# A helical minibinder for a DUF413 domain-containing protein

An arginine, the second of an adjacent pair, stood in a loop of the target, a DUF413 domain-containing protein. The site also took in a tail rich in acidic and aromatic residues. The binder was a 94-residue miniprotein with three helices.

Target sequence: MSEQDFVTGRTYFDNKFFPRGFRRSGEFTRKEAEILEKCGVALKALMTGEKQPETEAEKKFMAVVSGEVEAETPVERAWIKYMKYISQPRLAYVTAMSRPVDTDELVDYTDFDMD

Starting binder: SFRRYFERRERIVEERLEELDPEDRERKRNIVYAWQEDFYELMEELEEAEDRYDRREIREELRELLEDFDDVLENVERRVRRYRLERRLRRLLR

The predicted pose of the binder on its target:
């Protein structure tokens, strides 16, 4: 229901903080990532003032992001989670460590049907 | 198999989750649980599907989920390494 209020048909990307996308970031569930992808263009437009809130859902979203109302819907919660992530200080935790490459664990994903 | 591969990853991520700082552990555990729920739901759909086209699409979705989950596991592993480093630095600064 509330997701439909914010769907635009354009997929939202954040190449600065999530260059591999939301799904593969490790910071979101699959549902949260889907919400950000489908709704993020509209939500960002509301936040930047490019679009004025017209519906009650849009007005509530603005109250949520301003801190006047607690996030209640999945759309509101996902966006707030995203905002919290990108607003965190980027202190010097090191991200340079690669995961170990283990040939037993780098199986061809297309090969599972053989079982 | 899909199940064998995913269950191996589950055991790894459960170990890594226990090594996180407690606040991060709870947050990451909730994310991991949602991914686990999605995996087993797709496995049920695969077992119930009769149409070849449907089964093919479900298998493709499972492959994508496994690829995405490997990245989720990598994220948890990076957070563990960061936490260990932060703990060492705190000891040295005291």

All structures and effects on binding were computed, and none was measured. Each design was built on the reference, the best binder so far, and compared with it. The starting binder could not be placed on the target with confidence, so what its residues touched was unknown.

## Across the three helices

Design 1 examined Y5H, which put a smaller, more polar ring in helix 1. Predicted binding was diminished, and the swap was dropped. The position of the binder remained uncertain, so no contact could explain the loss.

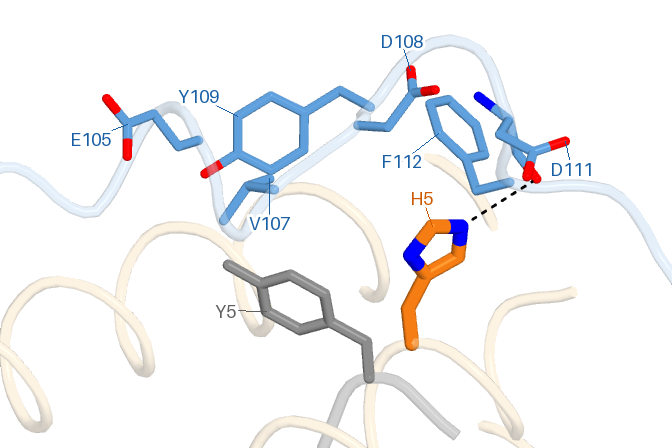
Y5H near target V107, Y109 and F112, with the old side chain in gray, the new one in orange and target residues in blue. Throughout, dashed lines are the polar contacts of just the one model drawn; some don't hold up in repeat predictions, and the text doesn't count them.

Design 2 made A34V in helix 2. With it, the binder was expected to bind worse. No reliable placement emerged, although valine's branched side chain generally suits a helix less well than alanine, which may have contributed.

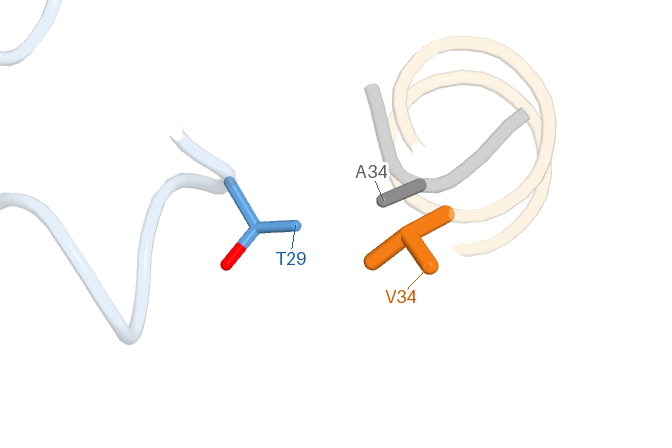
A34V beside target T29.

Design 3 combined R9K, W35L and E67V, one swap in each helix. The computed verdict was destabilizing for binding. A large ring and a negative charge had gone together, and with the complex still unresolved, no single swap could be blamed.

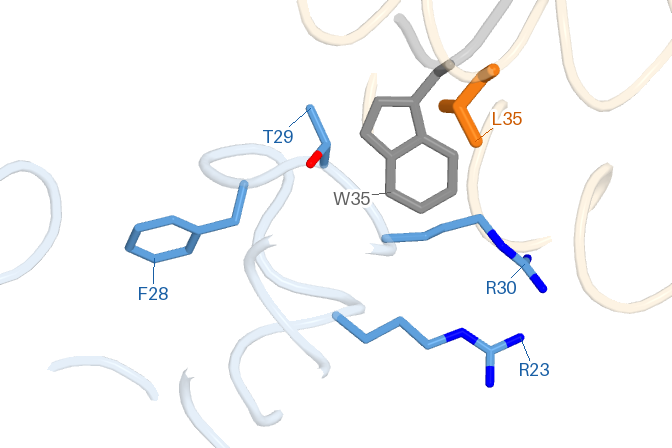
W35L with target R23, F28, T29 and R30.

Design 4 examined F2W and R8Y in helix 1, with R81S in helix 3. Modelled binding was weakened. The design had added aromatic bulk and shed positive charge, but gave no dependable contacts to show which mattered.

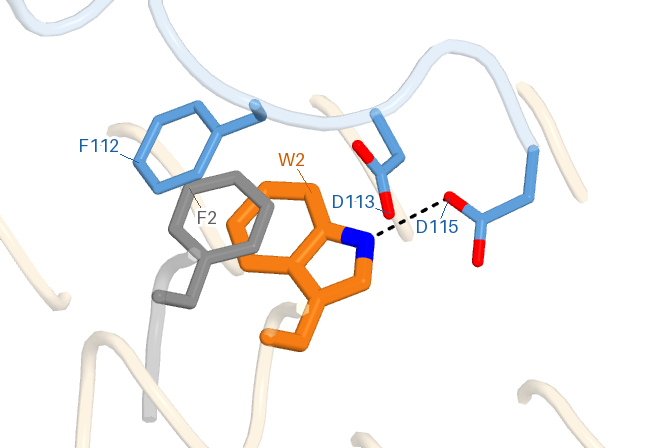
F2W near target F112, D113 and D115.

Design 5 carried F2M in helix 1, with R63A and R82F in helix 3. It was predicted to bind about equally well and was not kept. A tie between two binders of uncertain placement said little about these positions.

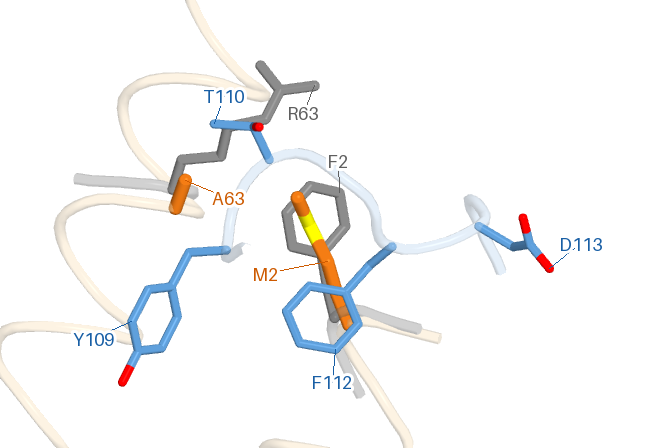
R63A and F2M with target Y109, T110, F112 and D113.

Design 6 brought together S1Y at the N-terminus, R9H in helix 1 and R82S in helix 3. The set was predicted to destabilize binding. Again the interface was undefined, and the cause stayed open.

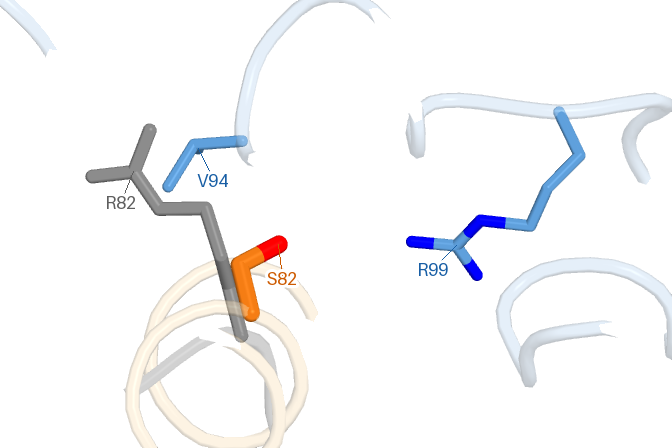
R82S near target V94 and R99, with the old binder laid onto the new pose.

Design 7 paired W35Q in helix 2 with N75S in helix 3. Computed binding was diminished. Both designs that replaced binder W35 had now fared worse, but each included other swaps and neither settled on the target.

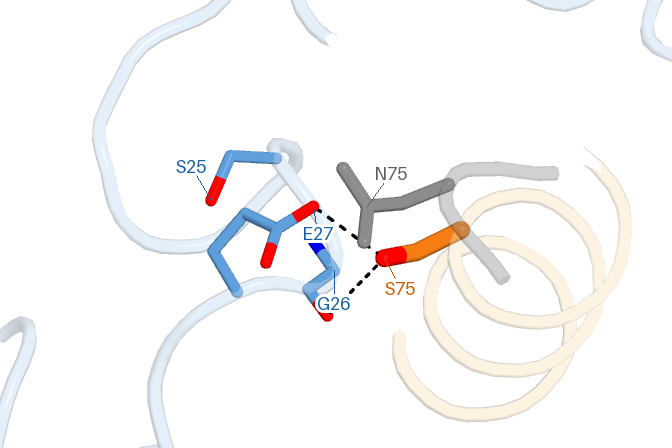
N75S beside target S25, G26 and E27.

Design 8 reversed a charge in helix 2 with K28E. The binder was expected to bind less well. An added acid might have been unwelcome near acidic parts of the target, though there was no trustworthy structure to support that idea.

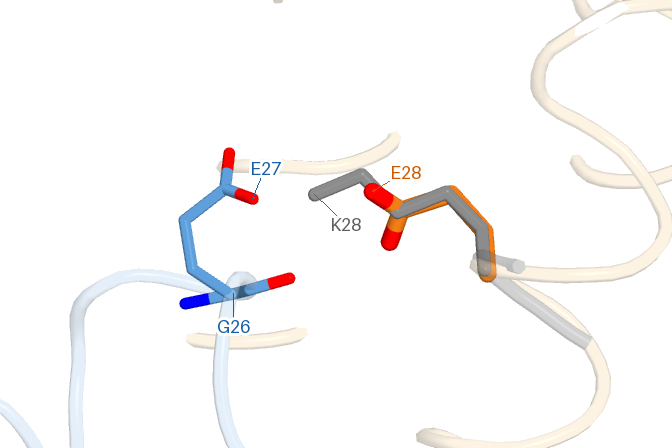
K28E near target G26 and E27.

Design 9 joined S1D at the N-terminus to V72P in helix 3. The predicted effect on binding was unfavorable, and the starting binder remained the reference. Proline lacks the backbone NH that a helix needs, making it a plausible culprit, but it was not tested alone and the placement stayed doubtful.

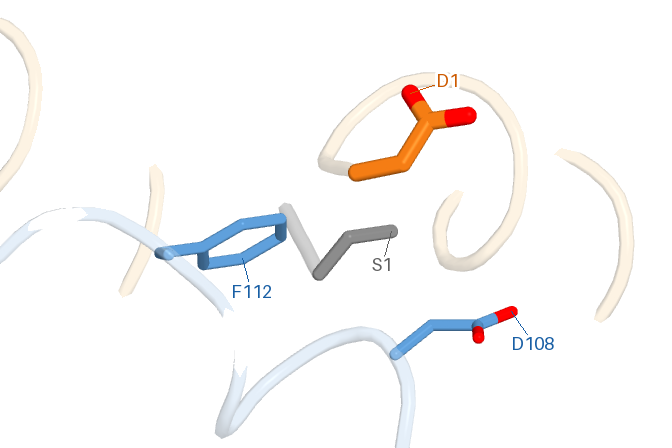
S1D near target D108 and F112, with the old binder laid onto the new pose.

## Helix 3 and the arginine loop

Design 10 examined D71G, removing an acidic side chain from helix 3. Predicted binding was greatly enhanced, and this became the reference. The binder now took a defined position, in which its G71 only grazed target R24.

So faint a contact could hardly explain the gain. Nor could simple charge matching, since aspartate usually pairs well with arginine, and glycine tends to weaken helices. The likelier inference was that losing the side chain made room for helix 3 to approach the target loop.

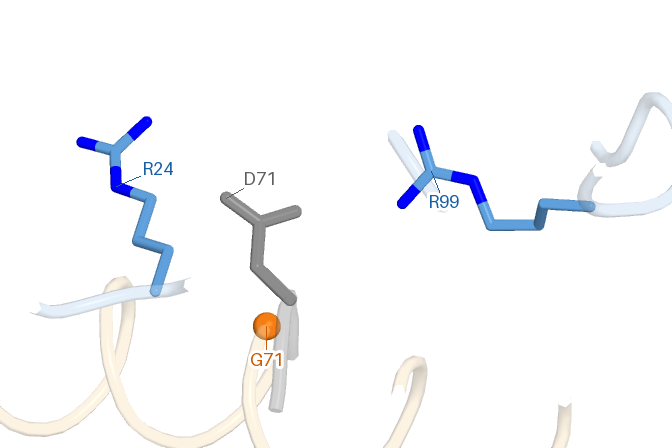
D71G with target R24 and R99.

Design 11 carried S1I at the N-terminus, with D68W and Y83W in helix 3. In the reference, binder S1 lay against target D115 and hydrogen-bonded to it. Binder D68 rested on target R23 and R24, forming a salt bridge with R24, while binder Y83 had no consistent partner.

The binder was predicted to bind far worse, and the swaps were discarded. Its defined position was lost. Isoleucine could not supply serine's hydroxyl, and tryptophan put a bulky neutral ring where an acid had met arginine. Either change might have been responsible, and Y83W could not be excluded.

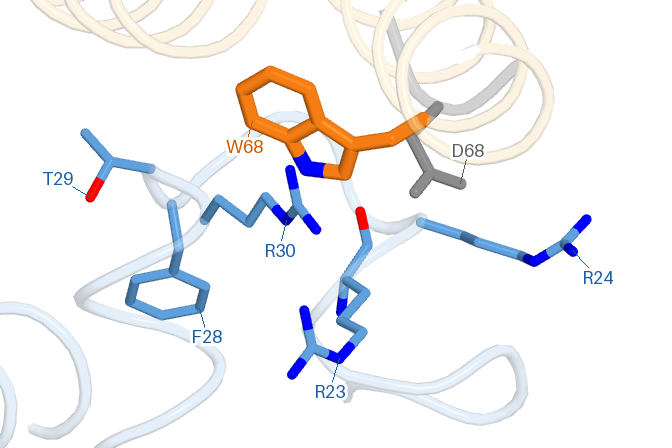
D68W with target R23, R24, F28, T29 and R30.

Design 12 combined N75S with R94Q at the C-terminus. Binder N75 had sat against target S25 and G26 and hydrogen-bonded to the S25 backbone. Binder R94 had made no lasting contact.

The computed verdict was stabilizing for binding, and both swaps entered the reference. Binder S75 still touched target S25 and now hydrogen-bonded to the backbones of S25 and G26, while binder Q94 stayed clear of the target. Binder R78 came to rest on target R20, but binder V72 left target G26 and binder R79 lost its salt bridge to target E27.

The short hydroxyl side chain may have fitted the loop backbone more closely. N75S was never isolated, however, and in design 7 it had been part of a losing pair on a different reference.

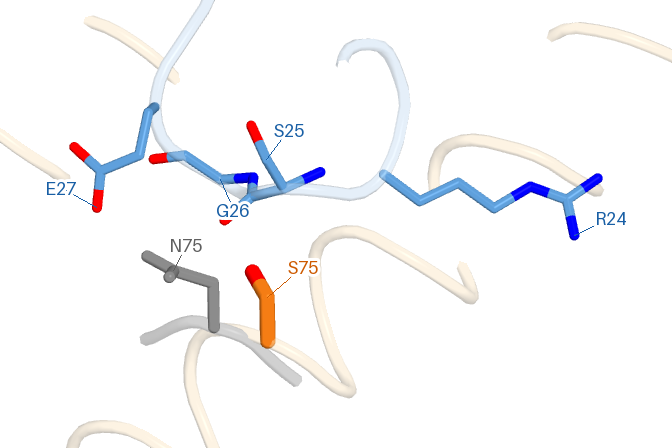
N75S against target R24, S25, G26 and E27.

## Helix 2 and target T29

Design 13 examined R9Q and E14Q in helix 1, with A34S in helix 2. Of the old residues, only binder A34 reliably touched the target, at T29. Modelled binding was enhanced, and all three swaps were carried forward.

Binder S34 kept the T29 contact, and neither glutamine found a partner. Elsewhere, binder F2 gained packing and a backbone-to-backbone hydrogen bond with target D113. Binder K28 and W35 lost hydrogen bonds to the backbones of target G26 and F28, respectively, and W35 left target T29. Binder D24 also came near the like-charged target E27. A firmer hold on the tail may have outweighed these costs, but the contacts did not show which swap was responsible.

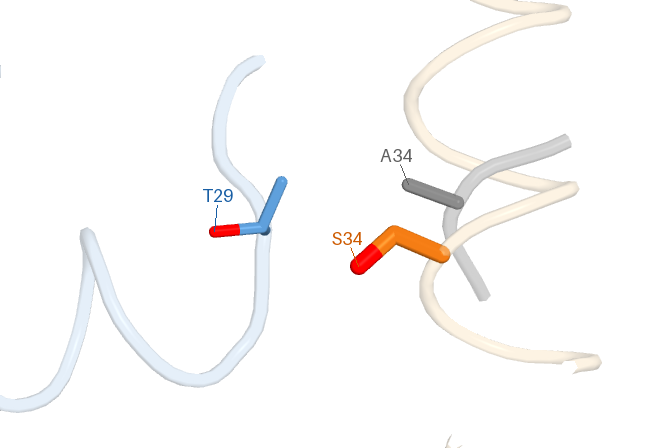
A34S beside target T29.

Design 14 made N30Y at a helix 2 position with no regular target contact. The binder was expected to bind about equally well, so the reference stood. Binder Y30 brushed target T29, and binder Y5 gained contact with target Y109. The new ring was probably too peripheral to bury much surface.

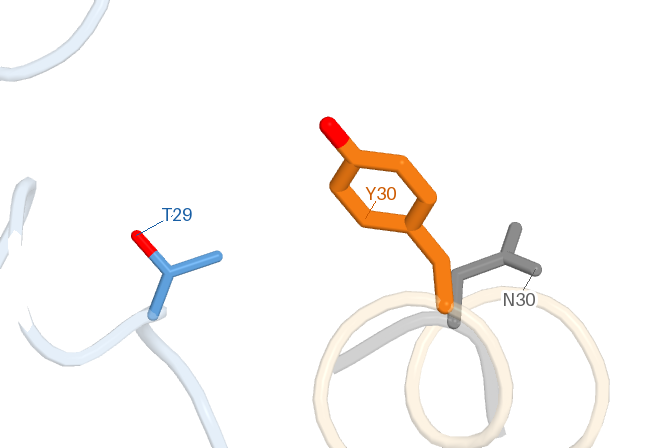
N30Y near target T29.

## The acidic tail

Design 15 paired E47L in helix 2 with R59Q in helix 3. Binder E47 had leaned on target M114, and binder R59 had no stable partner. The predicted verdict was neutral, and neither swap was kept. Binder L47 still met M114, while binder Q59 remained unengaged. Leucine ordinarily suits methionine, but glutamate's methylene groups may already have supplied what this contact needed.

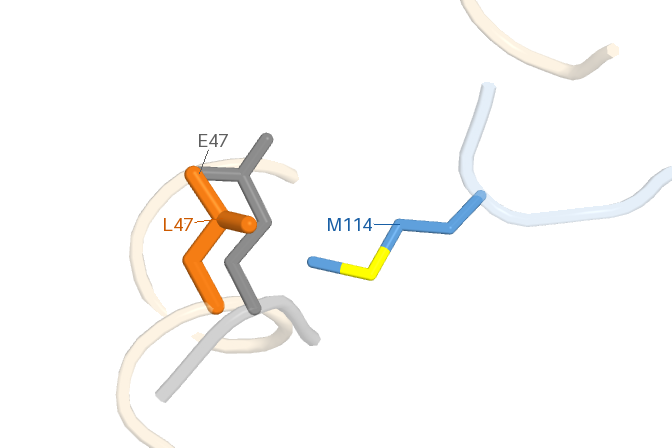
E47L beside target M114.

Design 16 examined R59F alone, at the same unengaged helix 3 position. Computed binding was essentially unaffected, and the reference was retained. Binder F59 only just reached target M114. Arginine, glutamine and phenylalanine had all given similar results here, suggesting that the position lay outside the main interface.

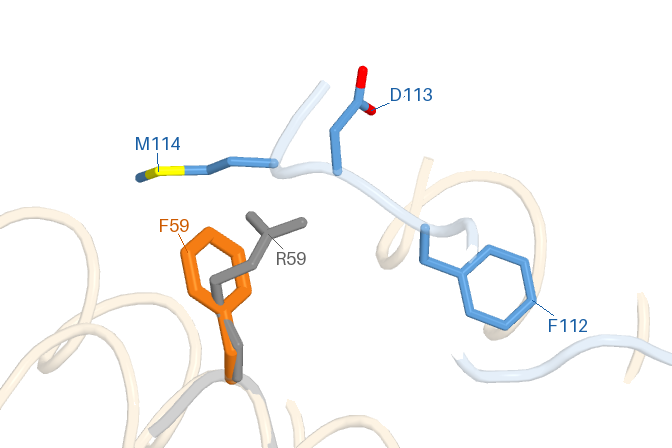
R59F near target F112, D113 and M114.

Design 17 carried F2M and E15R in helix 1, with A49S in a loop. Binder F2 had lain against target F112 and D113, with a backbone hydrogen bond to D113. Binder E15 and A49 had no persistent contacts.

It was predicted to bind about as well as the reference and was not adopted. Binder M2 kept F112 and gained M114 but lost its D113 contacts, while binder R15 and S49 stayed free. One hydrophobic arrangement may simply have compensated for another.

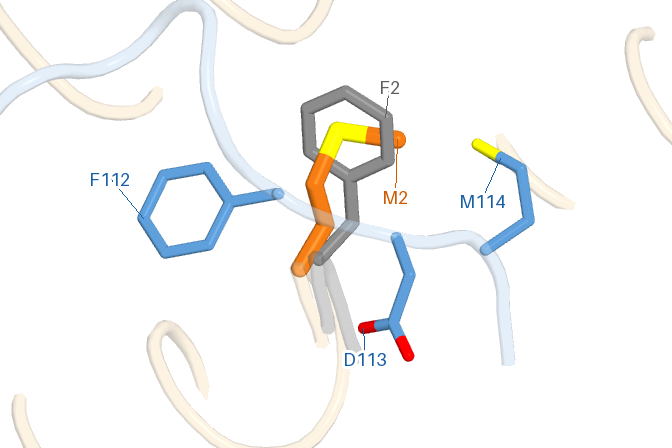
F2M with target F112, D113 and M114.

## The whole interface

The best binder was design 13, carrying R9Q, E14Q, A34S, D71G, N75S and R94Q. Its modelled interface was confident, and its predicted binding was far better than that of the start.

Final binder: SFRRYFERQERIVQERLEELDPEDRERKRNIVYSWQEDFYELMEELEEAEDRYDRREIREELRELLEDFDGVLESVERRVRRYRLERRLRRLLQ

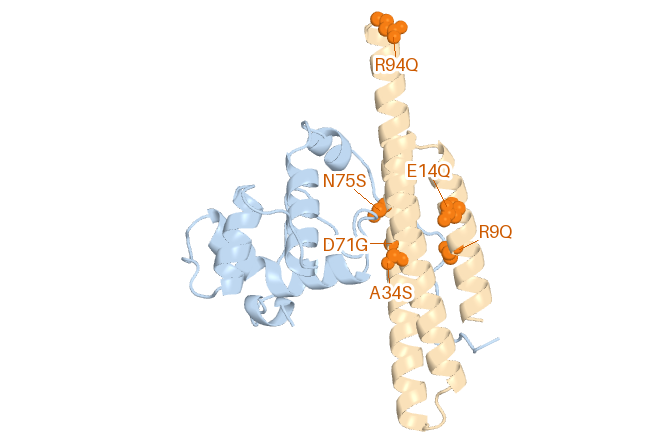
The final complex, with the target in pale blue, the binder in pale orange and side chains that differ from the start as orange spheres.

At the target's arginine loop, the predictions favored small side chains beside an acid. Glycine at binder position 71 was the only gain traced to a single swap. Binder D68 formed a salt bridge with target R24, binder V72 lay against that arginine, and binder S75 hydrogen-bonded to its backbone in the final model.

Along helix 2, the modelled interface matched charges, with binder R27 and K28 paired to target E27 and binder D38 to target R30. Binder I31 covered target E27 and F28, binder W35 met target R23 and R30, and the small binder S34 fitted against target T29.

At the tail, the predictions favored hydrophobic surfaces edged with polar groups. Binder F2, Y5 and L66 gathered around target F112, binder L46 and E47 met target M114, and binder S1 and R3 touched target D115. Binder R63 and D70 hydrogen-bonded to target Y109. Many of these contacts were never tested individually.

The predictions argued against aspartate at binder position 71 and, in the uncertainly placed starting binder, against histidine at 5, glutamate at 28 and valine at 34. Bulk at 68, proline at 72 and loss of W35 appeared only in losing combinations, so those warnings were more tentative. Added hydrophobic surface at binder positions 30, 47 and 59 brought no clear predicted gain.